User: How can a nanobody grip a surface where greasy side chains lie among charged and polar groups, which are costly to bury without partners? The site spans helices, strands and loops of an Lrp/AsnC family transcriptional regulator from Gammaproteobacteria.

The target: MGDVSLVNPELTGNKLTLLVSVEMERDRKDLYDAFKRVISQAAEVRHCYQITGNYDFMMVVTVPDIQAYESFVDRVLHTEANIRKFQTSVSLRTVKSSTEIPLSQ

The starting nanobody: QVQLQESGGGLVQPGGSLRLSCAASGDTLTLIFRGWYRQSPGKQRELVATININGATQHVYSVKGRFTISRENAKNAWYLQMNSLKPEDTGVYYCHAYSQYGRASWGQGTQVTVSS

Folding the sequences together gives this model.
Amino acid sequence: MGDVSLVNPELTGNKLTLLVSVEMERDRKDLYDAFKRVISQAAEVRHCYQITGNYDFMMVVTVPDIQAYESFVDRVLHTEANIRKFQTSVSLRTVKSSTEIPLSQ
Amino acid sequence: QVQLQESGGGLVQPGGSLRLSCAASGDTLTLIFRGWYRQSPGKQRELVATININGATQHVYSVKGRFTISRENAKNAWYLQMNSLKPEDTGVYYCHAYSQYGRASWGQGTQVTVSS
């Protein structure tokens, strides 16, 4: 079980982890590729997967606070014309979190 | 859609206390963040405190130890207890809610004035 320390020096409390599901409107490779490039450059996005099912992408977003999340949403999601809808779930508790290279030497 | 209504503002002397209330109606089950912002004369609206769906809170450091955000889920309500009020806390206080679909809702604002 992990504990997340405060990283925003102006606010109390812990940073936020959000899981965001995204459904695209048009099934066009060029539009998917453009979105992937935007996501790749967004520092807030820790992970993003293109997935099967009713959503096209699932991403993990980490931000210091709600204002940072609103800014991310406005910059990345609300400006994306090919998004039909998205849904945010707030991480309530980290049950397990592993680093990419736990035995780095 | 979510509608928000603030109450509890007023005039108070320095060192005094006020409790602001926000009542929410409509599709309140979609809300993932609830909070309070304030706008002082001549300044931009700023975050004061938030509480997320799991009950975790954040406060701006200028109010740490003096203001406490809380919620009452059964009433679709959240509160800002403001203690040890200072003149710089004067402003219009707005309740704020943010949905899982990326939409913000705002109340109309309630005036808080801290003056001798």

Advisor: Each round tests that against the incumbent, the best design so far. All structures and outcomes here come from computation, not measurement. Numbering runs sequentially along each chain, with no antibody scheme.

User: Round 1 edits the binder from F to Y at position 33, N to T at 52 and H to F at 96. F33 rests on target L16, L18, I66 and V90, N52 grazes L16 and V90, and H96 hydrogen-bonds to E70. What happens?

Advisor: The variant ranks far lower, with no reliable pose. A hydroxyl among greasy residues or the loss of E70's partner could be responsible, but the edits cannot be separated.

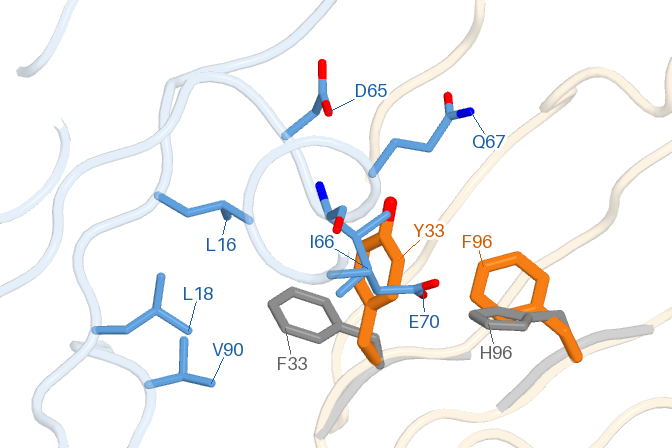
F to Y at 33 and H to F at 96, overlaid on the earlier pose near L16, L18, I66, E70 and V90, with old side chains gray, new ones orange and target residues blue. Only one of the repeated predictions is pictured each time, with dashes for its possible hydrogen bonds; the description keeps to bonds found in a majority of the models.

User: What about Y to F at position 101, in CDR3, where the tyrosine lies against target Q87?

Advisor: Predicted binding is essentially unchanged, so the incumbent stays. F101 also lies against Q87, suggesting that the hydroxyl is dispensable.

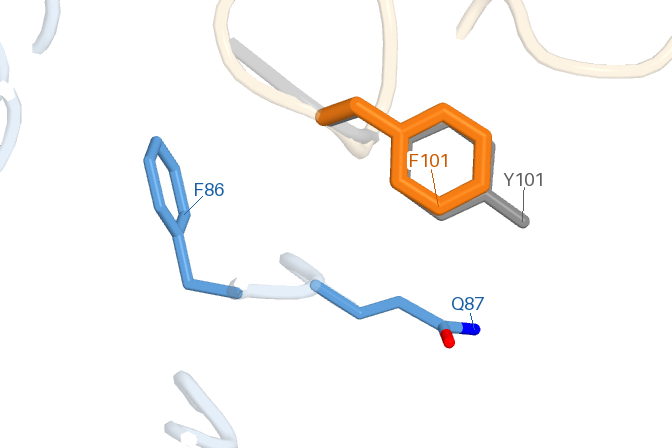
Y to F at 101, beside target F86 and Q87.

User: Binder Y98, also in CDR3, meets I66, Y69 and E70 on a target helix. How does Y to V at position 98 fare?

Advisor: It brings a large predicted loss. No dependable pose emerges, perhaps because valine is too short to cover that helix face.

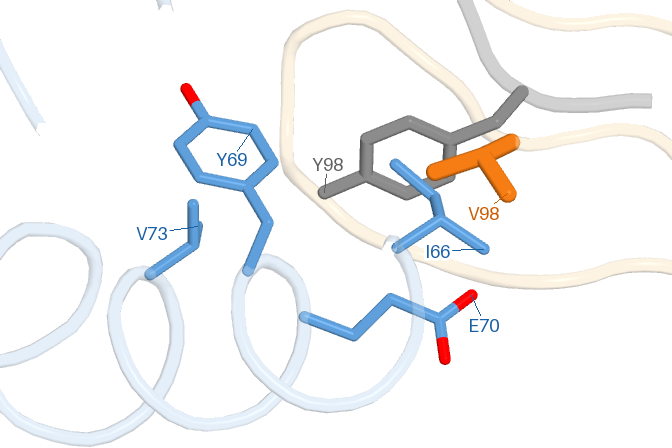
Y to V at 98, with target I66, Y69, E70 and V73.

User: Round 4 combines T to L at position 50, Q to H at 58 and Y to M at 98. T50 touches target I66, Q58 hydrogen-bonds to the backbone of T12, N14 and P64, and Y98 sits on the helix.

Advisor: Together they are expected to reduce affinity sharply. The pose is uncertain, and no single edit can be blamed.

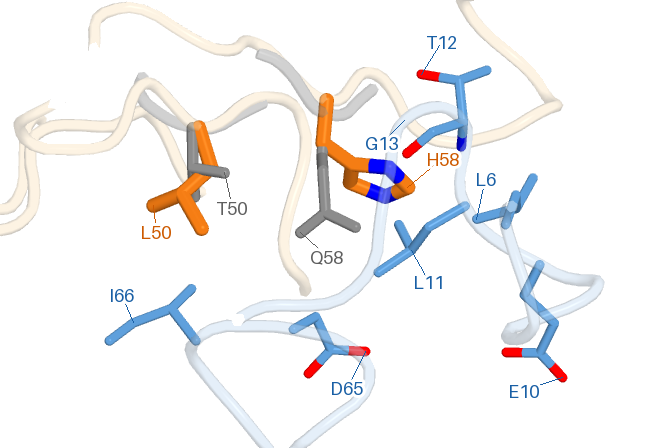
Q to H at 58 and T to L at 50, overlaid on the earlier pose near target T12, G13, D65 and I66.

User: Next come I to V at position 32, T to S at 57 and Y to F at 101. I32 contacts target T88 and V90, T57 brushes T12 and G13, and Y101 meets Q87.

Advisor: This set ranks lower. V32 keeps V90 but loses T88, S57 has no stable contact, and binder Y61 leaves target L11 and T12. F101 still meets Q87 and was neutral alone, so the two shortened side chains are likelier causes.

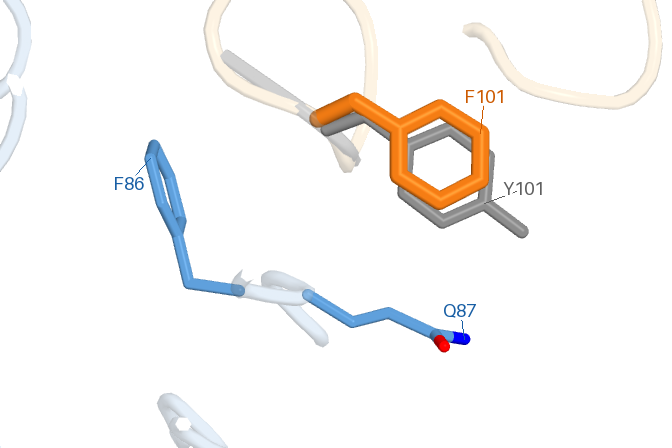
Y to F at 101, one of this round's edits, with target F86 and Q87.

User: And F to V at position 33, T to V at 50 and H to M at 59? F33 covers the greasy patch, T50 touches target I66, and H59's backbone bonds to T12.

Advisor: They are predicted to diminish binding, and the pose cannot be trusted. Valine may underfill the patch, though that edit is not isolated.

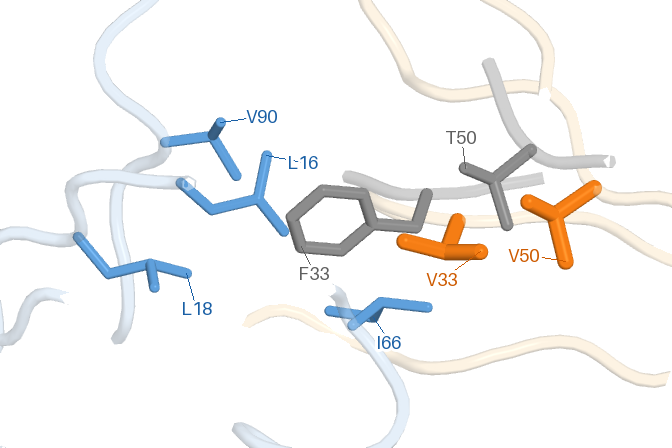
F to V at 33 and T to V at 50, near target L16, L18, I66 and V90.

User: Round 7 is Y to H at position 98, exchanging the ring on target I66, Y69 and E70 for another.

Advisor: The variant is predicted to bind much more weakly, with no convincing pose. A smaller, more polar ring apparently cannot stand in for tyrosine.

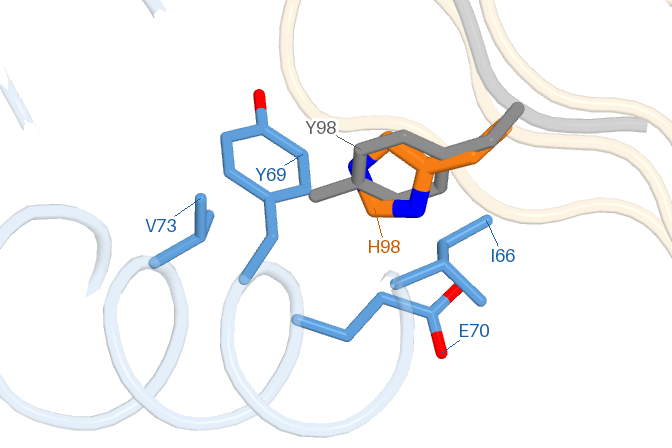
Y to H at 98, facing target I66, Y69, E70 and V73.

User: What does F to W at position 33 do, where the CDR1 phenylalanine sits on target L16, L18, I66 and V90?

Advisor: It is predicted to boost binding, and this design becomes the incumbent. W33 keeps L18, I66 and V90, trades L16 for Y69, and hydrogen-bonds to E70. The indole probably suits a greasy patch with an acidic rim, offering both a broad face and an NH donor. The gain comes even though binder Y37 loses target Q67 and binder Q58 loses P64 and its packing on D65.

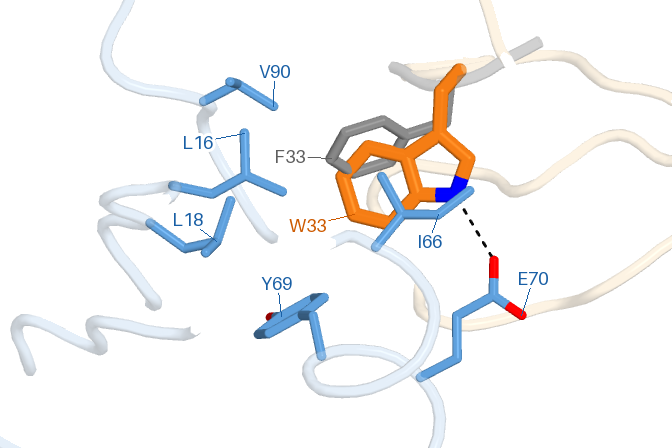
F to W at 33, among target L16, L18, I66, Y69, E70 and V90.

User: With W33 in place, round 9 makes Q to E at position 58, Y to Q at 98 and Y to R at 101. Q58 now only skims target T12, G13, N14 and D65, Y98 contacts Y69 and E70, and Y101 contacts Q87.

Advisor: The predicted loss is large, and no credible pose remains. Removing two rings or placing an acid near D65 might each contribute.

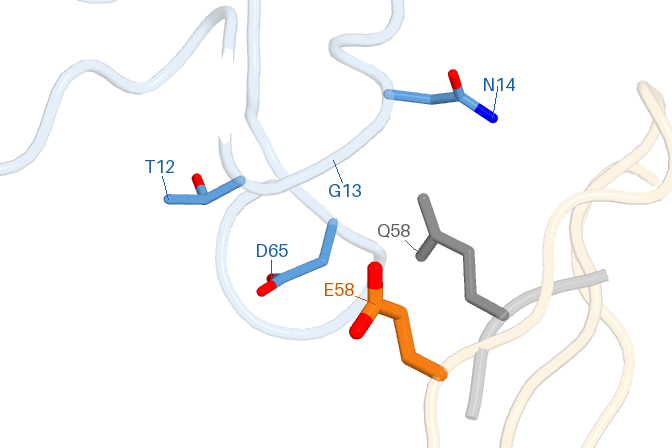
Q to E at 58, near target T12, G13, N14 and D65.

User: How about Q to R at position 100? This CDR3 glutamine leans on target Q87, and its backbone hydrogen-bonds to the strand at T88.

Advisor: It ranks far lower. Yet R100 keeps the backbone bonds and touches both Q87 and T88, so the contacts do not explain the drop. Its length or charge may be unwelcome.

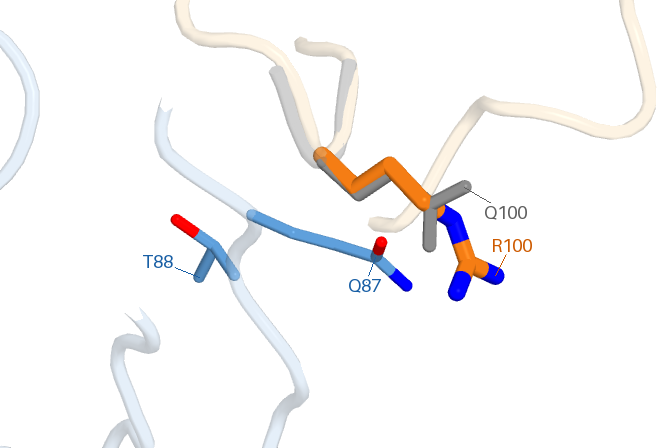
Q to R at 100, with target Q87 and T88.

User: Round 11 is Y to D at position 101, replacing the ring against target Q87.

Advisor: That is expected to reduce affinity. D101 leaves Q87 and only brushes H78 and F86. A short, charged side chain presumably lacks the flat surface that tyrosine and phenylalanine share.

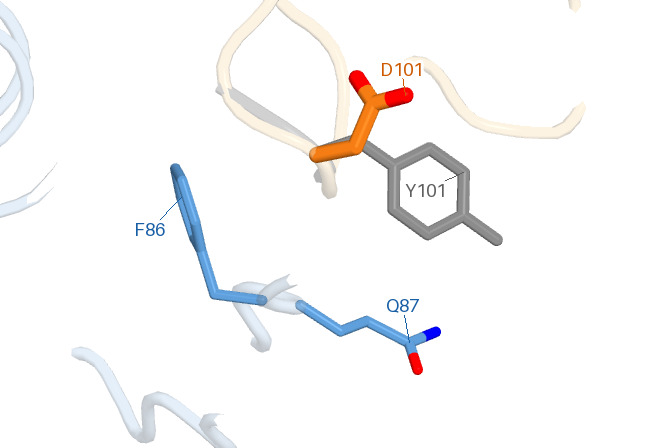
Y to D at 101, beside target F86 and Q87.

User: And Y to W at position 98, where tyrosine rests on target Y69 and E70?

Advisor: It ranks far below the incumbent, without a trustworthy pose. Since smaller replacements also lost, this spot seems to need a particular shape more than bulk.

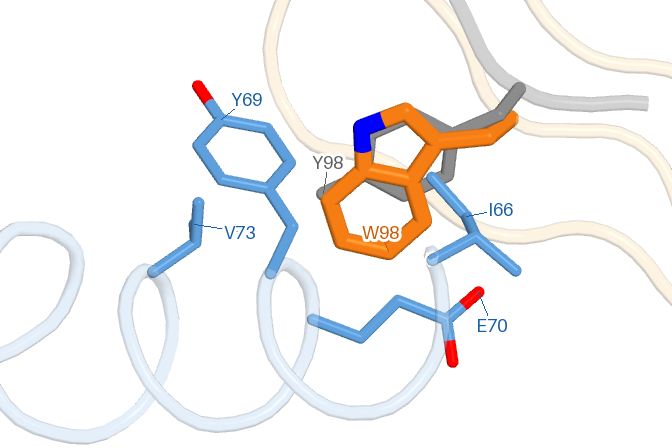
Y to W at 98, with target I66, Y69, E70 and V73.

User: Round 13 makes N to I at position 52 and N to G at 54, both in CDR2, plus Y to F at 101. N52 grazes target L16 and I66, N54 lies on L92, and Y101 lies on Q87.

Advisor: The combination is predicted to bind much more tightly, and all three edits pass into the new incumbent. I52 nestles against L16, I66 and V90, G54 hardly reaches L92, and F101 keeps Q87. Binder L47 gains target I66, I53 regains V90, and Q100 recovers a hydrogen bond to Q87. Swapping an amide for hydrocarbon at the greasy patch is a plausible reason, but neither CDR2 edit is tested alone.

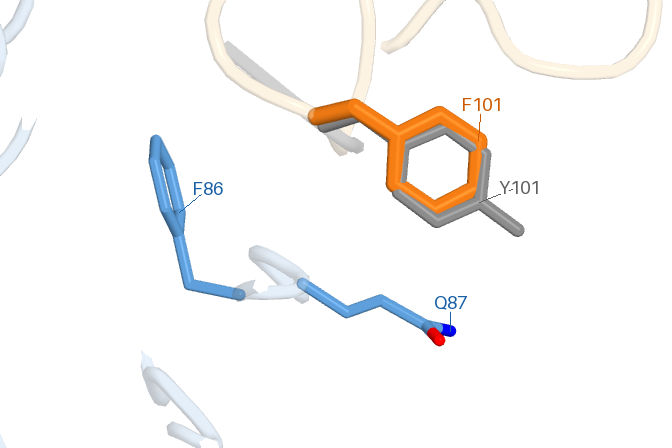
Y to F at 101, one edit of this combination, next to target F86 and Q87.

User: From there, what about Q to N at position 100? The glutamine hydrogen-bonds to target Q87 and, through its backbone, to T88.

Advisor: It ranks about level, so Q100 stays. The pose shifts, and N100 loses the bond to Q87 but touches Q87 and T88 and keeps the backbone bonds. Either neutral amide seems acceptable.

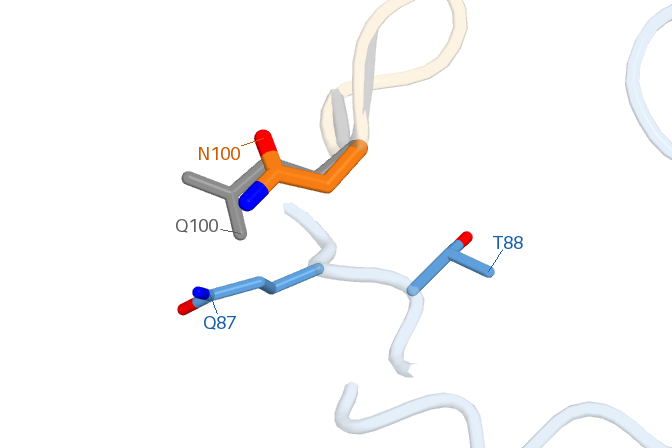
Q to N at 100, beside target Q87 and T88.

User: Round 15 is Y to K at position 98, again replacing the ring on target Y69 and E70.

Advisor: A steep predicted loss follows, with no reliable pose. Lysine could in principle pair with E70, but charge apparently cannot replace tyrosine's fit.

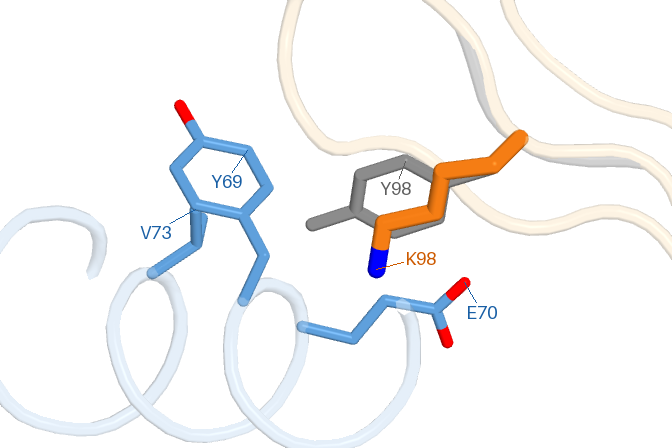
Y to K at 98, overlaid on the earlier pose by target Y69, E70 and V73.

User: What of G to L at position 102, where the CDR3 glycine's backbone hydrogen-bonds to target H78?

Advisor: This is predicted to diminish binding greatly, and the pose is undetermined. Leucine may crowd the target, or the loop may need backbone angles that favor glycine.

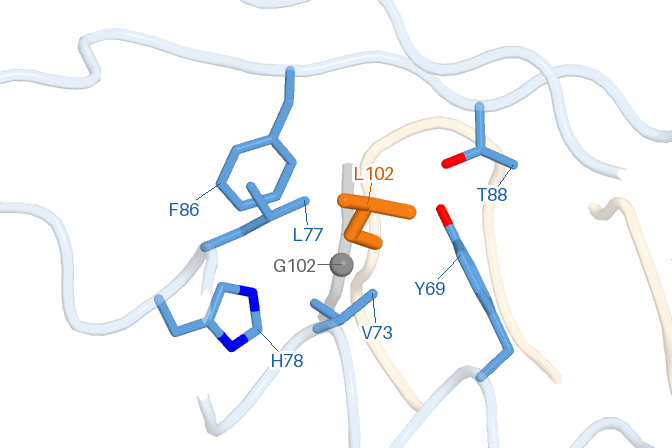
G to L at 102, near target V73, L77, H78 and F86.

User: Round 17 makes Y to N at position 98, F to Q at 101 and G to D at 102. The old residues touch target Y69 and E70, Q87, and H78, respectively.

Advisor: The variant ranks far lower. N98 hydrogen-bonds to E70, D102 bonds to H78 and touches F86, and Q101 only skims F86 and Q87. Despite some added contacts elsewhere, binder I53 loses target V90, and Q100 loses its bond to Q87 and one to T88. The new polar contacts probably cannot repay the lost ring packing, though the edits are not separable.

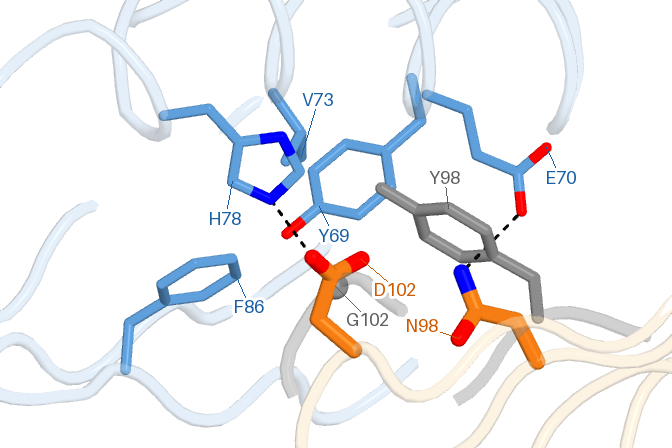
G to D at 102 and Y to N at 98, with target Y69, E70, H78 and F86.

User: Which design is best overall?

Advisor: The one from round 13, carrying W33, I52, G54 and F101. It ranks far higher than the start, and its predicted interface is confident.

Its sequence: QVQLQESGGGLVQPGGSLRLSCAASGDTLTLIWRGWYRQSPGKQRELVATIIIGGATQHVYSVKGRFTISRENAKNAWYLQMNSLKPEDTGVYYCHAYSQFGRASWGQGTQVTVSS

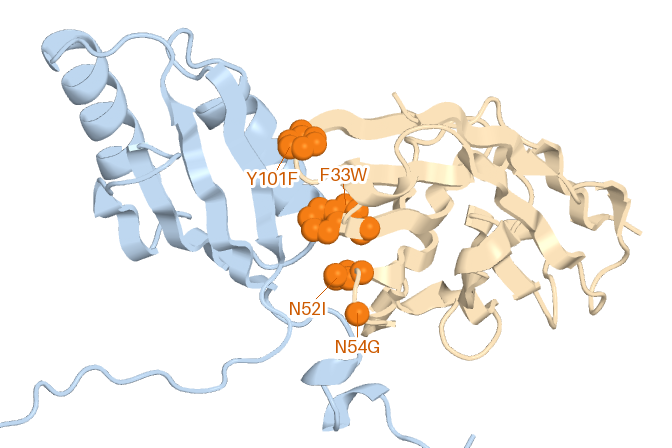
The whole final complex, with the target pale blue, the binder pale orange and side chains that differ from the start as orange spheres.

User: So what does this target want from a binder?

Advisor: The predictions favor hydrophobic cover over target L16, L18, I66 and V90. Tryptophan at binder position 33 supplies it while bonding to E70, and I32, L47, T50, I52 and I53 surround it. Along CDR3, they favor keeping H96 as a partner for E70, tyrosine at 98 against Y69 and E70, a neutral amide at 100 with its backbone paired to T88, an aromatic ring at 101 on Q87, and glycine at 102 beside H78. They disfavor every replacement tried at 98, arginine at 100, aspartate at 101 and leucine at 102.